Side-chain edits to a nanobody against a bacterial PadR-family regulator

The nanobody covers a mixed surface on a bacterial PadR N-terminal domain-containing transcription regulator: a helical patch beside two strands and their connecting loop. All structures here, and all judgements of whether an edit strengthens, weakens or preserves binding, are computed rather than measured. Numbering runs sequentially along each chain rather than following an antibody scheme.

Target: MCHSNGECSPGTCNCRGGKIERFIEPCILLLLKKNHPAHGYELLDKLSEYEINSDSGALYRTLRRLEDEKMVISAWETHGAGPAKRMYEITLSGETLLKNWIANFKKTKRTLDKFISEFNEIGSDN

Starting nanobody: QVQLVESGGGLVQAGGSLRLSCAASGSTLSLYDVGWYRQAPGKQRDFLAVISPDGDTKYADSVKGRFTISRDNAKNTAYLQMNSLKVEDTAVYYCAADHWLTPDKSYWGQGTQVTVSS

Here is the predicted structure of the unmutated complex.
């Protein structure tokens, strides 16, 4: 956590080191590809494993938008003992979108690897 | 916490109509799926209809075309419009709310009696 007054202790915040912004969309697509079909709560639990902390409203809006765009589909489960619940699955179009995200991640990774390598070369000369 | 109160039940003749309301308090329904269920004496509780926060719906085959679920987020209320009622529709009607994301507890209303006479 970063303080607005510029105070930052090592190991307690990352305000200048960069961080992966919310990649809710590609994470949802990946999780649905791995663990289909899924309830929304299973998705939230799995997202925390990637250190993505999102509120339920943002997750809901993302899932509904992905369905509107036909990247996922859903169906109601109405035969259980409790209230009806919605299940989600990734579509073929959703898998293509995920592949596009992965391609972009690979490009970013190469750039980051180059920066890290150049920094490490400075250290090895000493 | 969500508290649900059903209203609008009563006695109606076959072929008639009723509109049930499910008013919520304690929290907004904005992230809840809201459903309607019914239970006749000696029978299991039947699913009737469900509506998502964004208005997507599903109906049981037995009521499709006769019943319509809706919601009014400004009034924190969901509705069940019941048309072409049959004697077989006689039951206690319940609404239930379940957070779309965290289903650790479902909230149920007390129920409202609907009696359809021939």
């Amino acid at each position: 956590m970063c303080h607005s007054n510029g105070e930052c202790s090592p190991g307690t915040c990352n305000c200048r080191g960069g961080k992966i912004e919310r990649f809710i969309e590609p994470c949802i697509l990946l999780l649905l590809k791995k663990n289909h079909p899924a309830h929304g709560y299973e998705l939230l639990d799995k997202l925390s494993e990637y250190e993505i902390n999102s509120d339920s409203g943002a997750l809901y809006r993302t899932l509904r938008r992905l369905e509107d765009e036909k990247m996922v589909i859903s169906a109601w489960e109405t035969h259980g003992a409790g209230p009806a619940k919605r299940m989600y699955e990734i579509t073929l179009s959703g898998e293509t979108l995920l592949k596009n995200w992965i391609a972009n991640f690979k490009k970013t990774k190469r750039t980051l690897d180059k920066f890290i390598s150049e920094f490490n070369e400075i250290g090895s000369d000493n | 916490q969500v508290q649900l109160v059903e209203s609008g039940g009563g006695l109606v003749q076959a072929g008639g109509s009723l509109r049930l309301s499910c008013a919520a308090s304690g929290s907004t329904l904005s992230l809840y799926d809201v459903g309607w269920y019914r239970q006749a004496p000696g029978k299991q509780r039947d699913f009737l209809a469900v509506i998502s926060p964004d208005g997507d719906t599903k109906y049981a085959d037995s009521v499709k075309g006769r019943f319509t679920i809706s919601r009014d987020n400004a009034k924190n209320t969901a509705y069940l419009q019941m048309n072409s009622l049959k004697v077989e529709d006689t039951a206690v009607y319940y609404c239930a709310a379940d957070h779309w994301l965290t289903p650790d507890k479902s909230y149920w209303g007390q129920g409202t009696q609907v009696t359809v006479s021939s």

Initially, the binder's CDR2 lies against target Tyr60, Arg64, Trp76 and Arg86. CDR3 reaches helical Tyr41 and Leu44 and strand residue Lys85, while the framework meets Pro83 and Ala84 in the target loop. Each design edits the best design so far and is compared with it.

The form with aspartate 33 to glutamate, serine 52 to threonine, leucine 101 to methionine and serine 106 to arginine is predicted to grip the target far less tightly. No reliable pose emerges. The original residues touch target Trp76, the helical patch and Pro83, so no single cause stands out.

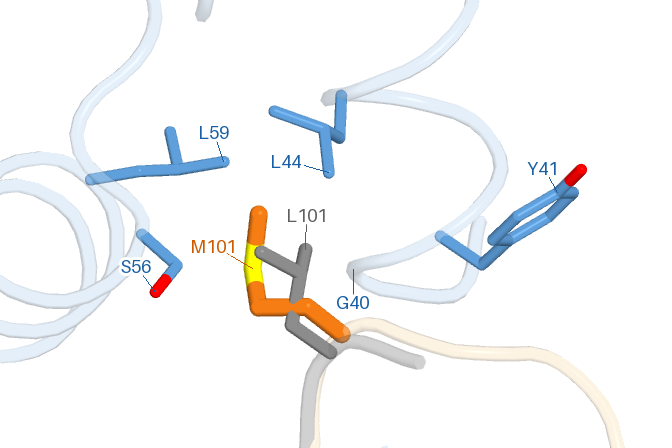
Leucine 101 to methionine beside target Tyr41, Leu44 and Ser56, with the old side chain gray, the new one orange and target residues blue. Dashes in these pictures mark polar contacts in a single prediction; some don't hold up in repeat predictions, and the text doesn't count them.

With threonine 57 to serine and serine 106 to lysine, predicted binding trails far behind, again without a dependable pose. Thr57 only grazes the target, whereas Ser106 rests on target Pro83. A long cation may fit poorly there, near target Lys85.

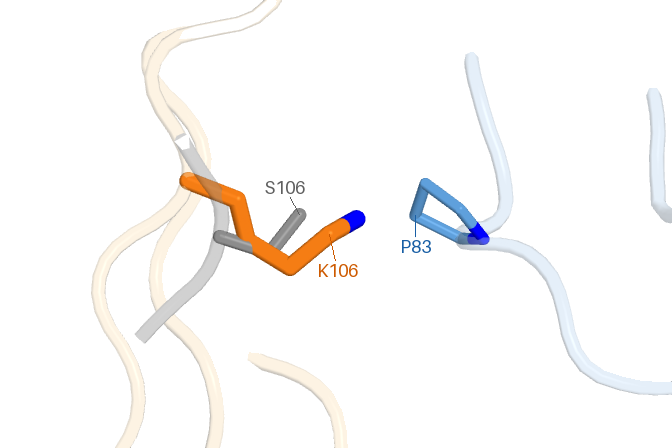
Serine 106 to lysine beside target Pro83.

For aspartate 33 to phenylalanine, serine 52 to threonine, aspartate 56 to serine and leucine 101 to aspartate, predicted binding drops sharply. The binder cannot be placed confidently. The edits remove the carboxylate paired with target Arg86 and introduce a charge where Leu101 meets target Tyr41 and Leu44; either could be costly.

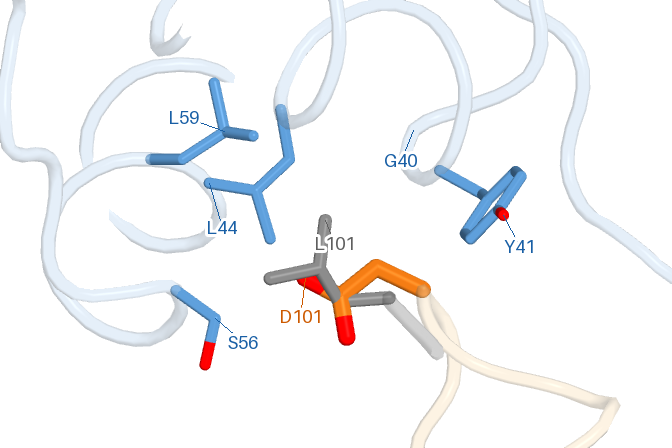
Leucine 101 to aspartate beside target Tyr41, Leu44 and Ser56.

Given alanine 96 to leucine and proline 103 to tryptophan, the binder is expected to hold about as tightly as before. Leu96 settles on target Pro83 as binder Tyr37 and Asp98 leave it, and Trp103 trades target Tyr41 for His39 and Gly40. The added bulk apparently just redistributes contacts.

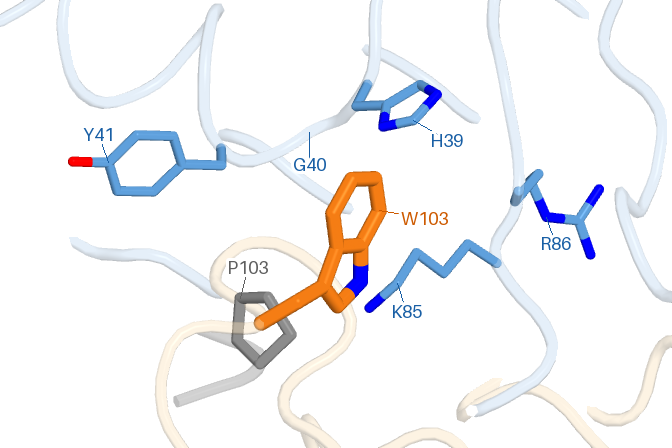
Proline 103 to tryptophan among target His39, Gly40, Tyr41 and Lys85.

The leucine 31 to tyrosine, tryptophan 100 to serine form is predicted to grip about as tightly. Tyr31 keeps target Gly57, while Ser100 retains Tyr60 but loses Gly40, Leu59 and Leu63. The contacts do not explain why losing the large ring costs so little.

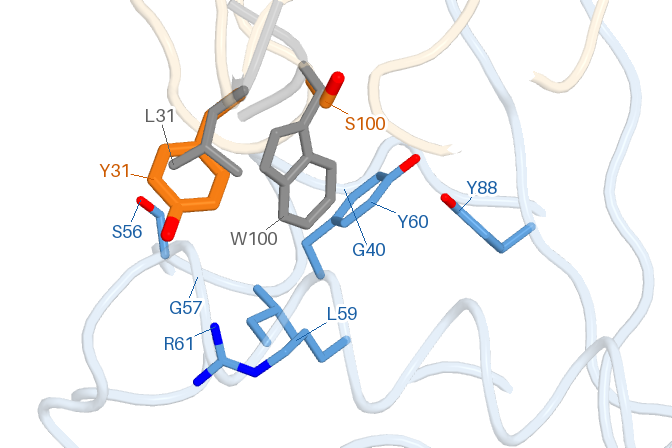
Tryptophan 100 to serine and leucine 31 to tyrosine near target Gly57, Leu59 and Tyr60.

Predicted binding by the leucine 31 to threonine, aspartate 33 to valine variant trails that of the best design so far. Val33 still meets target Trp76, but the shorter Thr31 leaves Gly57. Binder Pro53 and Asp54 also lose contacts with target Tyr60, suggesting that CDR1 helps seat CDR2.

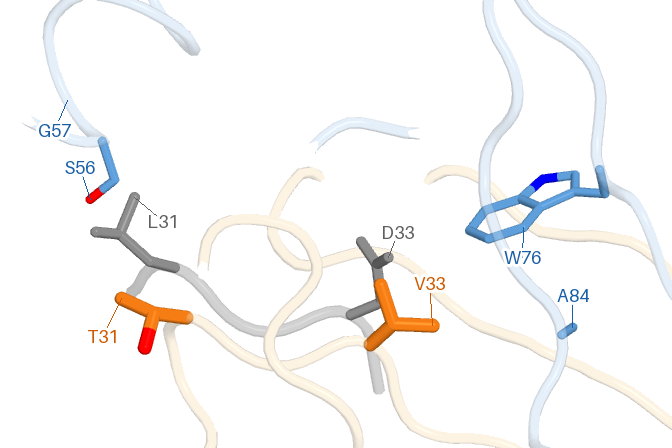
Aspartate 33 to valine and leucine 31 to threonine near target Gly57 and Trp76.

With serine 52 to isoleucine, aspartate 56 to serine, threonine 57 to valine and alanine 96 to valine, predicted binding falls steeply, leaving no trustworthy pose. Ser52 and Asp56 both supply polar bonds to target Arg86, and replacing them together may leave its charge poorly satisfied.

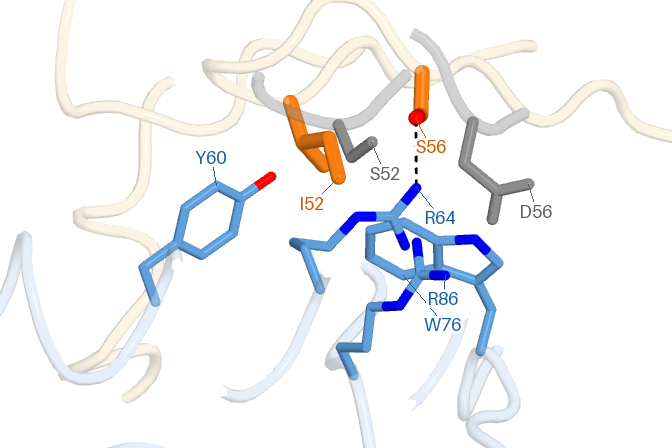
Serine 52 to isoleucine and aspartate 56 to serine near target Trp76 and Arg86.

After proline 53 to glutamine and threonine 57 to aspartate, the binder is expected to hold much as before. Gln53 takes over the contact with target Tyr60, and residue 57 still only brushes Trp76, so both positions appear tolerant.

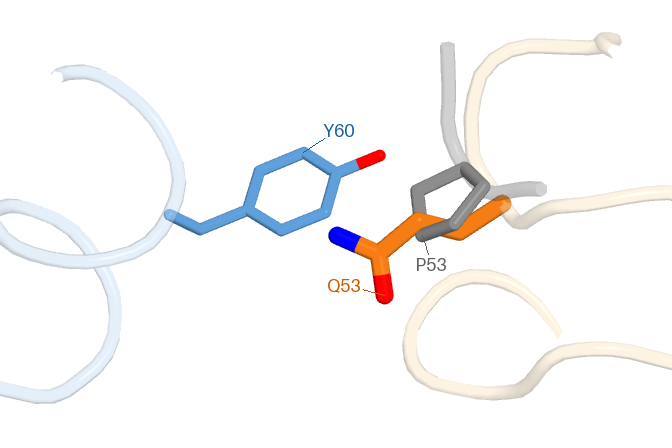
Proline 53 to glutamine beside target Tyr60.

The serine 52 to isoleucine, threonine 57 to glutamine form is predicted to grip less tightly. Gln57 makes no lasting contact. Ile52 presses on target Arg64, Trp76 and Arg86 but cannot make serine's hydrogen bond, and binder Asp56 loses its bond to Trp76. Crowding is a plausible cause.

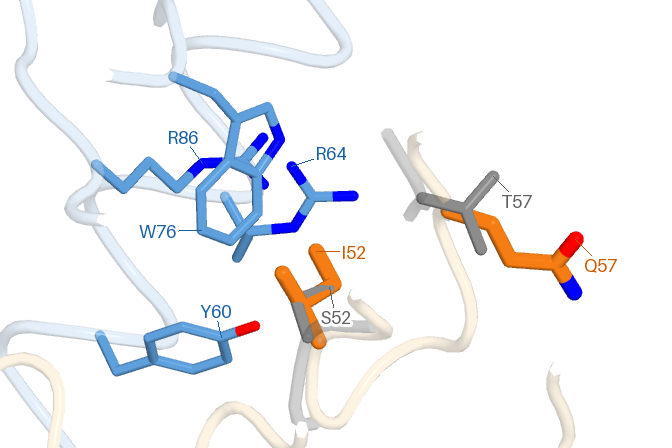
Serine 52 to isoleucine and threonine 57 to glutamine near target Arg64, Trp76 and Arg86.

Modelled binding with serine 52 to tyrosine and aspartate 54 to threonine lags far behind, and the pose is uncertain. A large ring may not fit beside target Trp76, and threonine cannot keep Asp54's salt bridge to target Arg64.

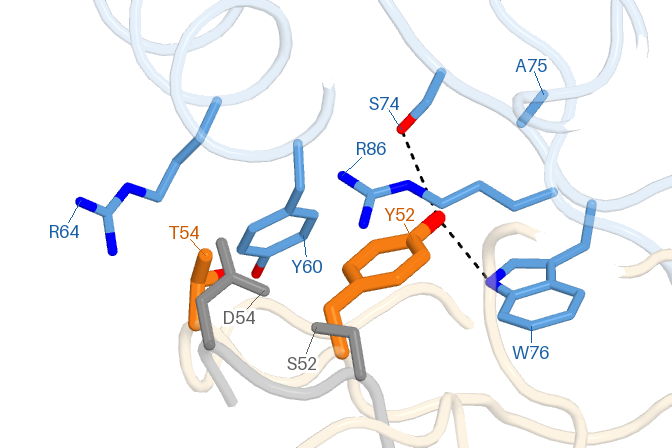
Serine 52 to tyrosine and aspartate 54 to threonine near target Tyr60, Arg64 and Trp76.

For leucine 29 to isoleucine, aspartate 54 to tyrosine, aspartate 98 to tryptophan and proline 103 to lysine, predicted binding goes up. Ile29 stays off the interface, Tyr54 lies on target Tyr60 and Arg64 without aspartate's polar bonds, and Lys103 keeps target Tyr41. Trp98 gives up a salt bridge to span target Pro83 through Lys85, hydrogen bonding to the Ala84 backbone. Framework Tyr37 and Arg45 gain bonds to the same loop's backbone, which may contribute. All four edits are carried forward.

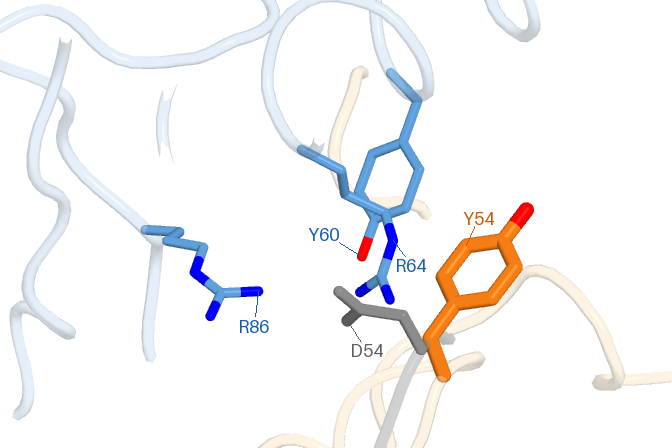
Aspartate 54 to tyrosine beside target Tyr60, Arg64 and Arg86.

With lysine 58 to aspartate, tryptophan 100 to leucine, lysine 103 to tyrosine and serine 106 to valine, the binder is expected to hold about equally well. Asp58 keeps target Trp76, and Val106 rests on Pro83. Tyr103 adds target Pro83, Lys85 and a bond to the Arg86 backbone, perhaps offsetting Leu100's reduced coverage of the helices.

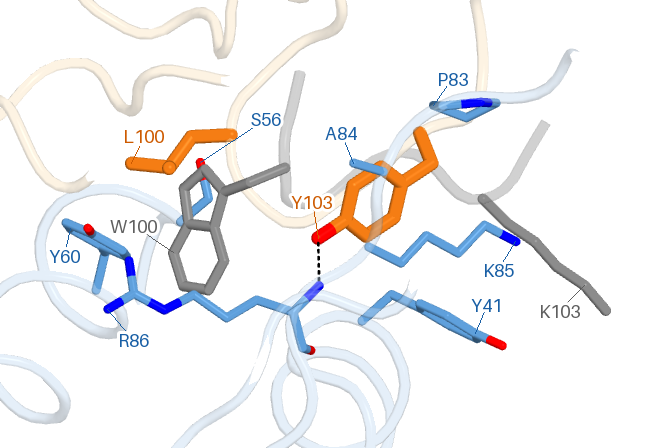
Tryptophan 100 to leucine and lysine 103 to tyrosine near target Tyr41, Tyr60 and Lys85.

The aspartate 56 to tyrosine, tryptophan 98 to leucine form is predicted to grip less tightly. Tyr56 forfeits salt bridges to target Arg64 and Arg86 and only skims Trp76, while Leu98 loses the bond to target Ala84. Both seem to surrender polar interactions for little return.

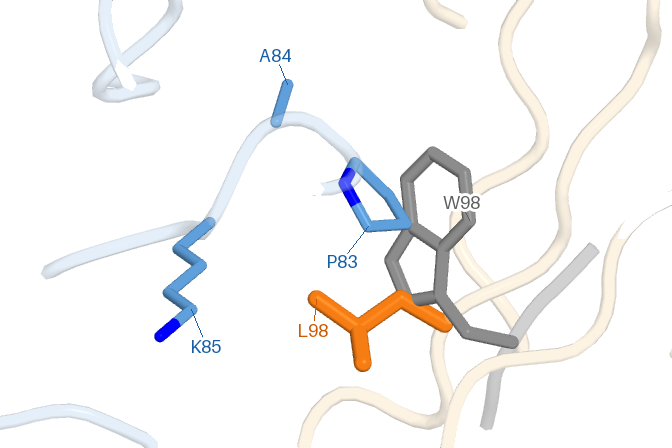
Tryptophan 98 to leucine beside target Pro83, Ala84 and Lys85.

Predicted binding by the tryptophan 98 to aspartate, leucine 101 to glycine variant surpasses that of the best design so far. Asp98 restores the salt bridge to target Lys85. Gly101 gives up leucine's packing on the helices, while binder Leu31 gains target Ser56 and Gly57. Glycine may let CDR3 settle more comfortably, though neither edit is tested alone. Both are kept.

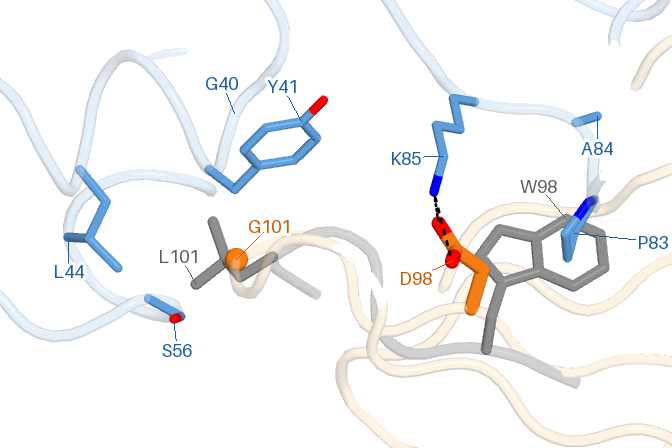
Tryptophan 98 to aspartate and leucine 101 to glycine near target Tyr41, Leu44 and Lys85.

For serine 52 to glutamate, aspartate 98 to valine, tryptophan 100 to tyrosine and threonine 102 to tyrosine, predicted binding drops sharply. Glu52 pairs with target Arg64 and Tyr102 reaches Leu44, but Val98 loses the Lys85 salt bridge and Tyr100 lacks tryptophan's backbone bond to target Tyr41. Binder residues 54, 56 and 58 also shed contacts, again suggesting crowding at 52.

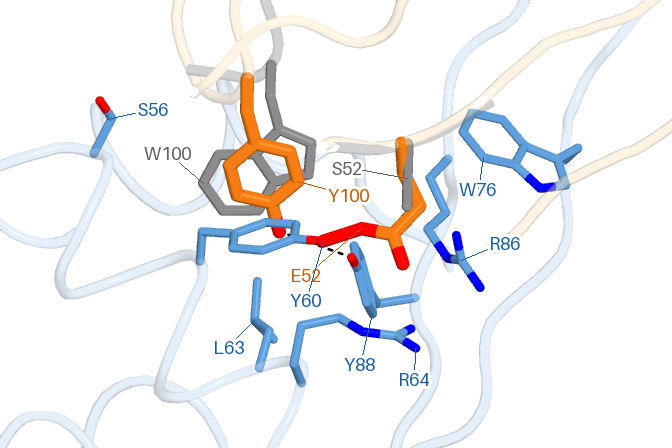
Tryptophan 100 to tyrosine and serine 52 to glutamate near target Tyr60, Arg64 and Tyr88.

Given serine 52 to glycine and tyrosine 54 to aspartate, the binder is expected to hold about as well. Gly52 loses serine's current hydrogen bond to target Tyr60, while Asp54 bonds to that residue and pairs with Arg86. The changes may cancel.

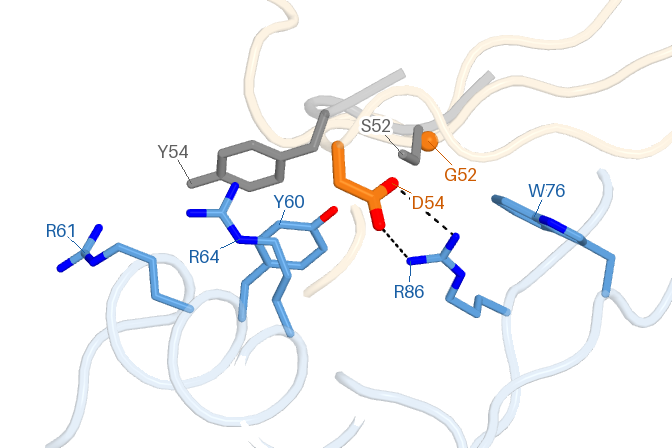
Tyrosine 54 to aspartate and serine 52 to glycine near target Tyr60, Arg64 and Arg86.

The aspartate 33 to asparagine, serine 106 to threonine form is predicted to grip about as tightly. These conservative replacements keep target Trp76 and Pro83, respectively, suggesting that position 33 needs no charge.

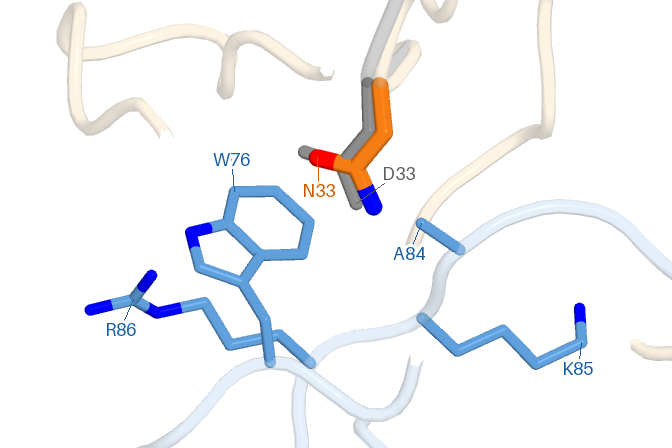
Aspartate 33 to asparagine beside target Trp76 and Arg86.

Modelled binding with tyrosine 54 to aspartate and aspartate 56 to phenylalanine exceeds that of the best design so far. Asp54 hydrogen bonds to target Tyr60 and takes over the Arg86 salt bridge, while Phe56 spreads across target Ser74, Ala75, Trp76 and Arg86. The earlier Tyr56 had no Asp54 beside it, so the benefit may depend on the pairing. Both edits are kept.

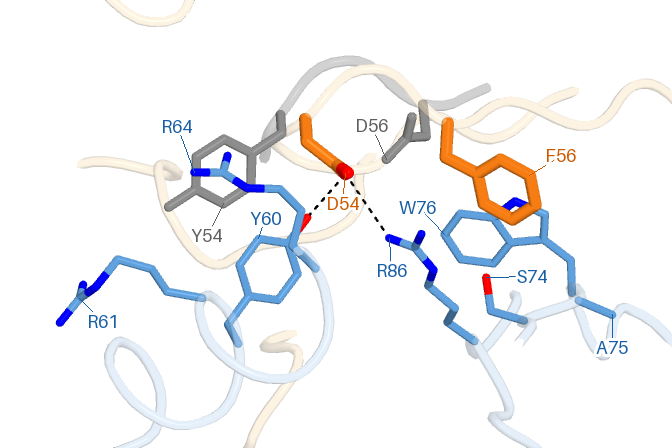
Tyrosine 54 to aspartate and aspartate 56 to phenylalanine near target Tyr60, Trp76 and Arg86.

This design is the best overall and is predicted, with a confidently modelled interface, to bind far better than the start. Its net edits are leucine 29 to isoleucine, aspartate 56 to phenylalanine, leucine 101 to glycine and proline 103 to lysine.

Final nanobody: QVQLVESGGGLVQAGGSLRLSCAASGSTISLYDVGWYRQAPGKQRDFLAVISPDGFTKYADSVKGRFTISRDNAKNTAYLQMNSLKVEDTAVYYCAADHWGTKDKSYWGQGTQVTVSS

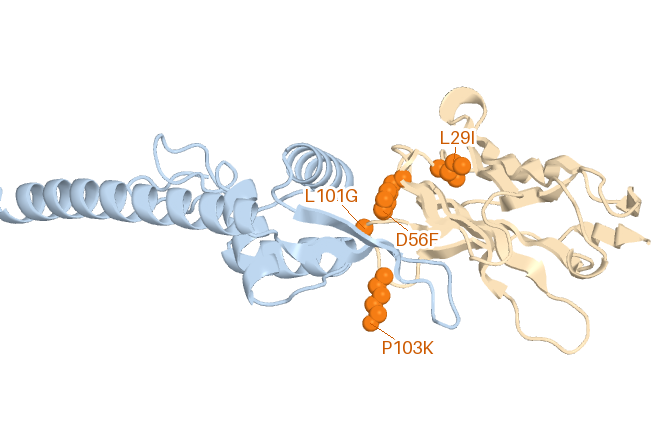
The final complex, with the target pale blue, the binder pale orange and side chains that differ from the start as orange spheres.

The predictions favor a binder that covers target Tyr60 and Trp76 and offers acidic partners to Arg86 and Lys85. In CDR2, that means a small residue at 52, aspartate at 54 and phenylalanine at 56. In CDR3, they favor aspartate at 98 together with glycine at 101. Trp100 covers the helices broadly, although smaller residues are tolerated, and position 103 accepts varied side chains. Binder Leu31 adds helical contact, while Tyr37, Phe47, Val50 and Trp108 support the target loop around Pro83 and Ala84. Since edits come in groups, the warnings are inferences: avoid anything larger than serine at 52, long cations at 106, aliphatic residues at 98, and removing the acid at 56 without another well-placed partner for target Arg86.